User: Which surface of its target does this nanobody cover? The target is 4-coumarate--CoA ligase from Mesangiospermae, possibly just one domain of it.

Target: MGQTKFLHASCMVQVPPAELEHLLQTHPNIIEAAVVPYPNEEAGQVPVAFVVRLLDSTVSESQLMEFVAQQVAPYKRIHHVLFVNSIQKNAAGKILRKDLVRLATLKINSKL

Starting binder: EVQLVESGGGLVQAGGSLRLSCVASGISISDLHLAWYRQPPGNERDWVATINEGRPYYADSVKGRFTVSRDNAKNTLYLQMNSLEPEDTATYYCWDTYRRIWGQGTLVTVSS

In silico complex, binder last:
Amino acid sequence: MGQTKFLHASCMVQVPPAELEHLLQTHPNIIEAAVVPYPNEEAGQVPVAFVVRLLDSTVSESQLMEFVAQQVAPYKRIHHVLFVNSIQKNAAGKILRKDLVRLATLKINSKL
Amino acid sequence: EVQLVESGGGLVQAGGSLRLSCVASGISISDLHLAWYRQPPGNERDWVATINEGRPYYADSVKGRFTVSRDNAKNTLYLQMNSLEPEDTATYYCWDTYRRIWGQGTLVTVSS
């Protein structure tokens, strides 16, 4: 009965990762992108991006967040960009999203 | 062979205006996803503006001063630049996201 109510979980089915991944990949300094849901107390879940940059690029998290924010509705905005050397995929070429969610948790919470 | 050719650059005093053109050849511009980027001296190319499904999007630094537009009949992407500032000095490039092709660039120099 009257328990502490968690913040509502946002429905990630309403923010398909592919839309944000395709948008990020239009940027010339991005080789690959993968978008995963990440817990957020206010919104339930928010999009977080893993990005493989061109080797010589210095494009920043804030630049990519602005790039996306100017081109999508506010609820689709990416809350974190994490740079990686590669995005793990299975033999069929599918992104291993569960592994990326775990990695996002480690990287975002590693420093408090 | 798909090519993008920019033109319309030049020397202009601060407060002035220029219109840049990017003409596509070898393919209809309606089959391209085009954007404007600029490379200030000694820096990476920065996003300026994109037109996506008829909707324009702008970097914060150019909003209200620059207008991107497309004329499919002329196979041309335009960038109207008003209220130019010395910080707008750069080589301006047209970028096709799908084929990942740059134009050759057109130099804009804004003097004080």

Model: It covers two helical stretches and nearby loops: target Q25 to I30, S57 and T58, and the helix face bearing E66, F67, Q70 and Q71. Numbering is sequential along each chain, with no antibody scheme. All structures and binding effects are predicted by evaluating computer-built interfaces, and none is measured.

User: Taking the starting binder as the current lead, does the Y57S/R100D mutant retain less affinity?

Model: Yes, it is predicted to retain far less. In the lead, CDR2 residue Y57 rests against target Q71, while CDR3 residue R100 hydrogen-bonds to the backbone of target Q25, P28 and I30. The mutant has no reliable placement. Aspartate cannot donate hydrogen bonds as arginine does, though either edit could be responsible.

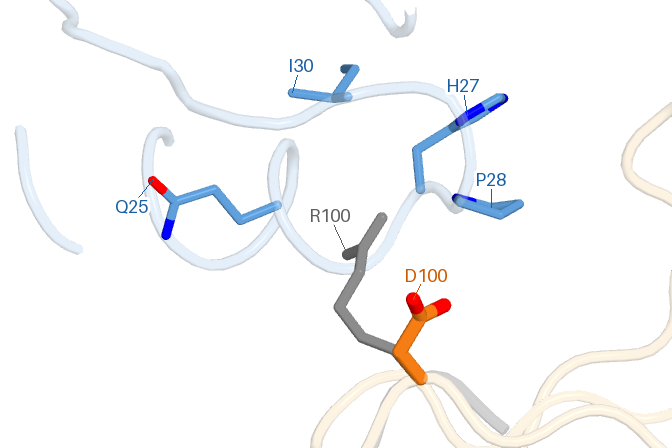
R100D overlaid on the earlier pose, with the old side chain gray, the new one orange, and target Q25, H27, P28 and I30 blue. Throughout, dashed lines are the polar contacts of just the one model drawn; the text follows the consensus of the predictions, so the two can differ.

User: Which binds more tightly, H33R/R100G or the current lead?

Model: The lead, by a wide predicted margin. Binder H33, in CDR1, only grazes target T26, whereas glycine at 100 removes a side chain that bonds to the target backbone. That makes R100G the likelier reason no dependable pose emerges, but the edits are not separated.

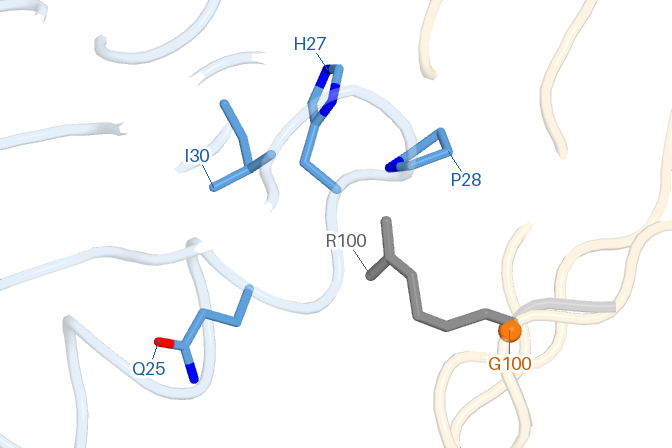
R100G beside target Q25, H27, P28 and I30.

User: Does W95P/R100K show enhanced affinity over the current lead?

Model: No, predicted affinity is greatly diminished. Binder W95, in CDR3, lies against target P28 and hydrogen-bonds to the T26 backbone. Proline lacks that aromatic ring and its donor, while lysine keeps arginine's charge without its forked array of donors. Either could explain the uncertain docking.

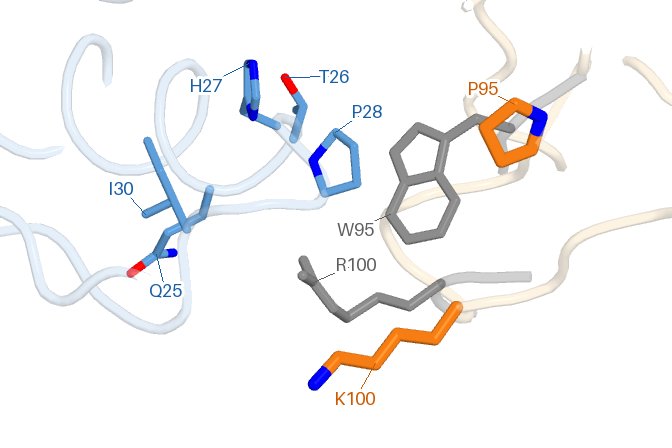
W95P and R100K on the earlier pose, with target Q25 to P28 and I30.

User: Does binding survive Y58N/W95N intact?

Model: No, it is predicted to weaken sharply, with no trustworthy pose. Binder Y58 only brushes target Q70, so suspicion falls more on position 95, where asparagine is probably too small to cover target P28.

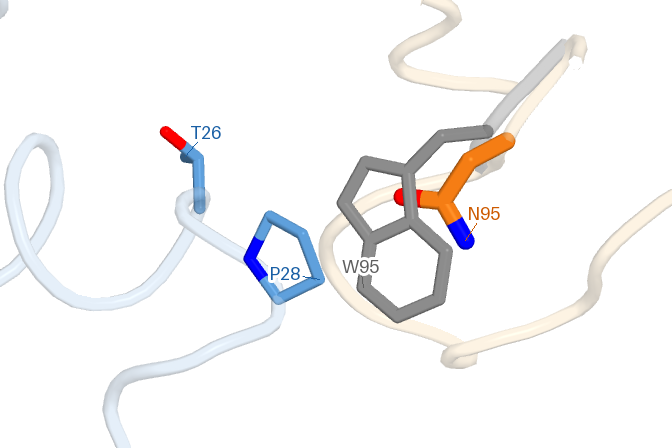
W95N on the earlier pose, with target T26 and P28.

User: Does Y57R/R100I retain less affinity than the current lead?

Model: Yes, much less is expected, and the mutant cannot be placed with confidence. Isoleucine's side chain offers no hydrogen bonds to the target backbone, and arginine at 57 replaces the ring beside target Q71. Both losses may contribute.

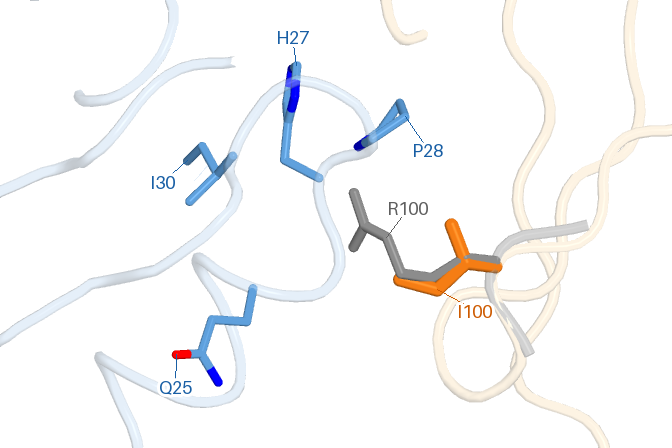
R100I on the earlier pose, with target Q25, H27, P28 and I30.

User: Compare Y57E with the current lead: which binds more tightly?

Model: The lead is predicted to, by far. This edit alone leaves the binding position unresolved, so Y57 matters even though its only clear partner is target Q71. A flexible, charged glutamate probably makes a poor substitute for a flat ring against that glutamine.

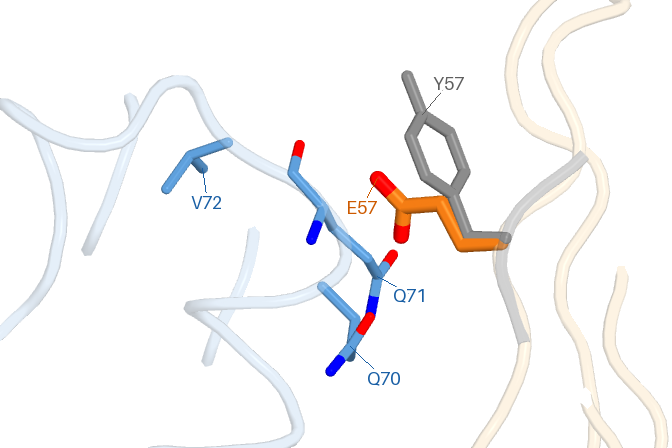
Y57E on the earlier pose, with target Q70, Q71 and V72.

User: Does A59G enhance affinity over the current lead?

Model: No, predicted affinity is comparable, and the lead stays. Alanine and glycine at this CDR2 position both just skim target E66, suggesting that the methyl group contributes little.

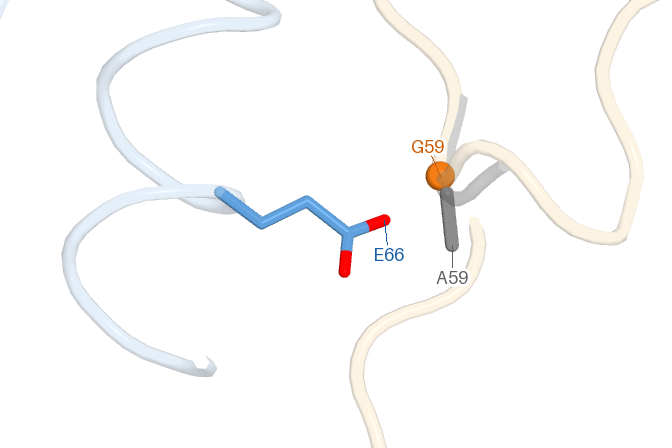
A59G beside target E66.

User: Does binding survive Y57W intact?

Model: No, modelled binding weakens severely. Tyrosine's contact with target Q71 gives way to an uncertain pose, so aromatic character alone is not enough. Tryptophan may be too bulky, or tyrosine's hydroxyl may matter in a way the contacts do not reveal.

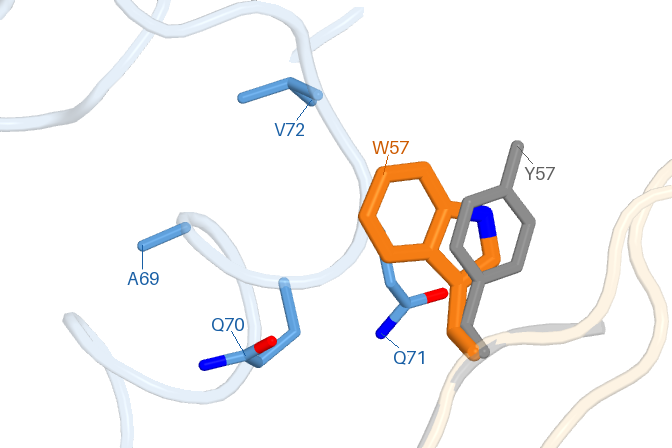
Y57W on the earlier pose, with target A69 to V72.

User: Does H33D/R55G retain less affinity than the current lead?

Model: No, it is predicted to hold more, and it becomes the current lead. Binder D33 gives up histidine's faint contact with target T26, and CDR2 position 55 has no lasting target contact before or after. The contacts at these positions do not explain the gain. A more negative charge or altered loop shape might, and neither edit can be credited alone.

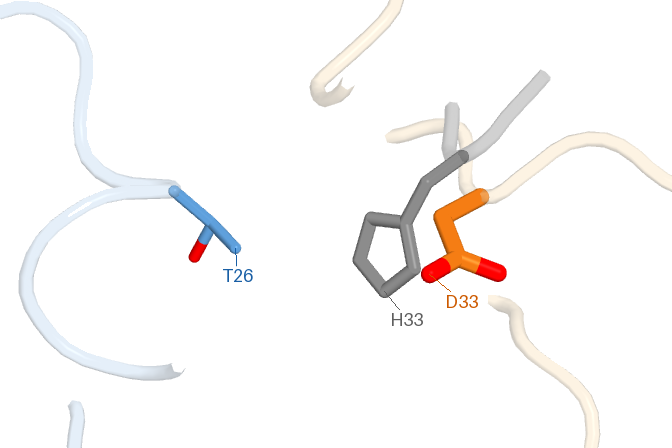
H33D beside target T26.

User: With H33D and R55G carried forward, which binds more tightly, the current lead or its R100T mutant?

Model: The lead, with a large computed advantage. Its R100 hydrogen-bonds to the backbone of target Q25 and P28, while the mutant finds no convincing pose. This isolates the arginine's importance: threonine is probably too short to reach those carbonyls.

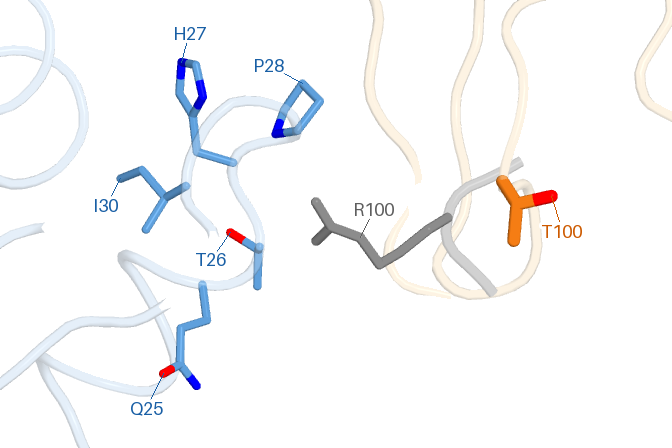
R100T on the earlier pose, with target Q25 to P28 and I30.

User: Does Y57N/Y58I show enhanced affinity over the current lead?

Model: No, it is greatly diminished in the prediction. Binder N57 still meets target Q71, and I58 still grazes Q70. Elsewhere, binder Y37 loses target H27, and binder E44 loses hydrogen bonds to target N29 and S57. New contacts from binder D60 to target Q70 and binder R100 to the target H27 backbone apparently do not compensate. The edits may shift how the whole binder sits.

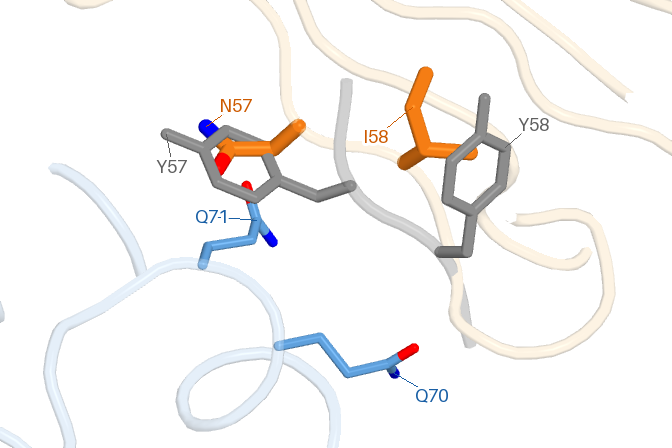
Y57N and Y58I beside target Q70 and Q71.

User: Does binding survive T97R intact?

Model: No, predicted binding falls steeply. Binder T97, in CDR3, nestles against target T26, and with arginine there is no reliable docking. A long, charged side chain may not fit where the compact threonine does.

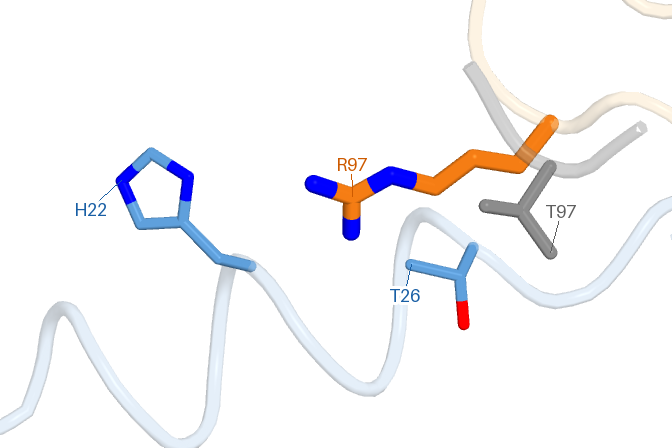
T97R beside target H22 and T26.

User: Does W95K retain less affinity than the current lead?

Model: Yes, far less by prediction, and its placement is uncertain. Lysine could in principle donate a hydrogen bond to the target T26 backbone, but it has no flat face for target P28. Aromatic rings often stack well on proline, which may be why tryptophan suits this spot.

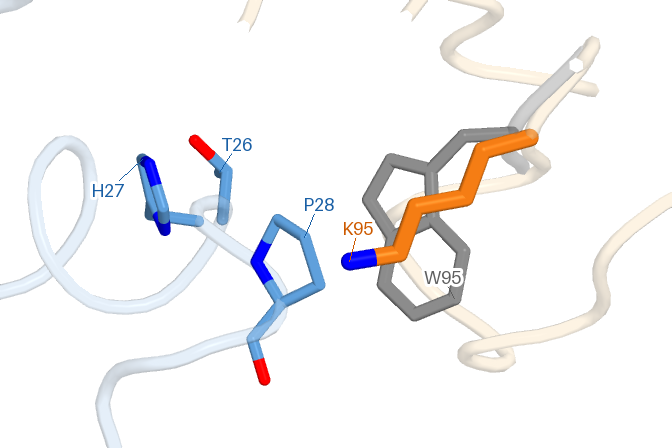
W95K on the earlier pose, with target T26, H27 and P28.

User: Between Y57N/R100N and the current lead, which binds more tightly?

Model: The lead is expected to bind far more tightly. The mutant lacks both the ring at target Q71 and the long donor reaching the target Q25 and P28 backbone, and no credible pose results. Polarity alone seems insufficient, although the two effects cannot be separated here.

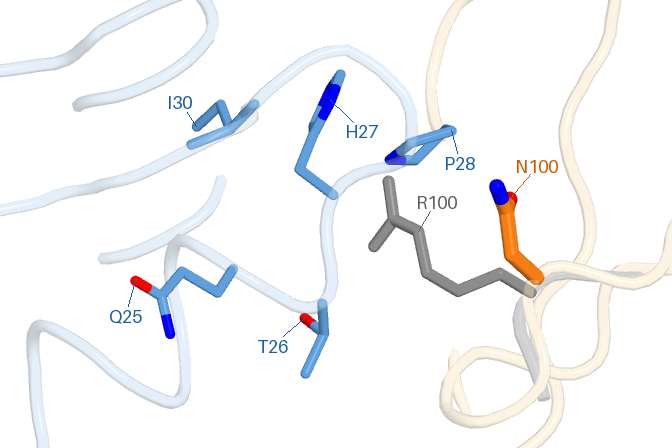
R100N on the earlier pose, with target Q25 to P28 and I30.

User: Does Y58I/A59Y enhance affinity over the current lead?

Model: No, computed affinity is much diminished. Binder Y59 now presses on target E66, which alanine only skims, and binder I58 remains marginal at target Q70. Binder D60 gains packing against Q70 but loses its packing and backbone hydrogen bond with E66, while binder Y37 loses target H27. The new tyrosine may displace D60, but Y58I also appears in another much weaker mutant and could be to blame.

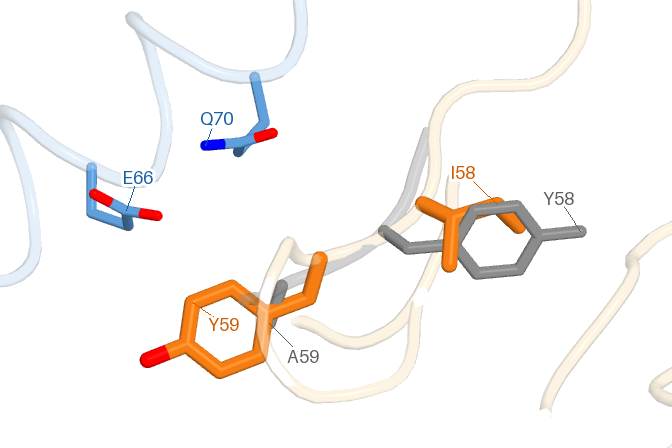
Y58I and A59Y beside target E66 and Q70.

User: Does binding survive T97N intact?

Model: Yes, and it is predicted to improve, making this the current lead. Asparagine sits against target T26 just as threonine does, so that contact does not explain the gain. Together with T97R, it suggests that a compact, neutral, polar side chain suits the position.

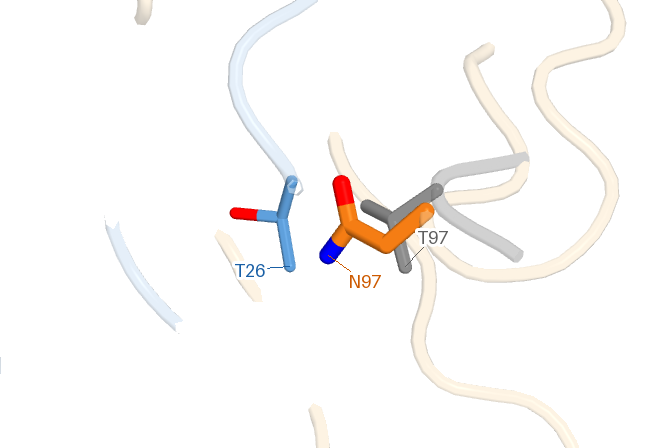
T97N beside target T26.

User: Which design is best overall?

Model: The one carrying H33D, R55G and T97N. It is predicted to bind far better than the starting binder, with a confidently modelled interface.

Final binder: EVQLVESGGGLVQAGGSLRLSCVASGISISDLDLAWYRQPPGNERDWVATINEGGPYYADSVKGRFTVSRDNAKNTLYLQMNSLEPEDTATYYCWDNYRRIWGQGTLVTVSS

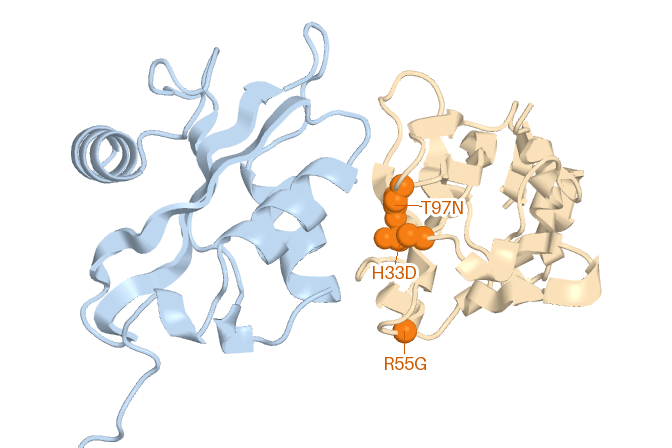
The final complex, with the target pale blue, the binder pale orange and the side chains that differ from the start as orange spheres.

User: What does this target want from a binder?

Model: The predictions favor tryptophan at binder 95 to cover target P28 and bond to the T26 backbone, arginine at binder 100 to reach the backbone of target Q25, H27 and P28, and tyrosine at binder 57 against target Q71. They also prefer asparagine at binder 97, and D33 with G55 as a pair.

The framework supplies the rest of the modelled interface, though no edit tests it. Binder Y37 and W102 lie against target P28, and binder W47 covers target F67, Q70 and Q71. Binder E44 hydrogen-bonds to target N29, S57 and T58, and binder D60 and K63 to target Q70.

The predictions argue against replacing binder Y57, W95 or R100, even with another aromatic ring at 57. They also disfavor arginine at 97 and, less certainly because the edits are paired, replacing Y58 or adding bulk at 59.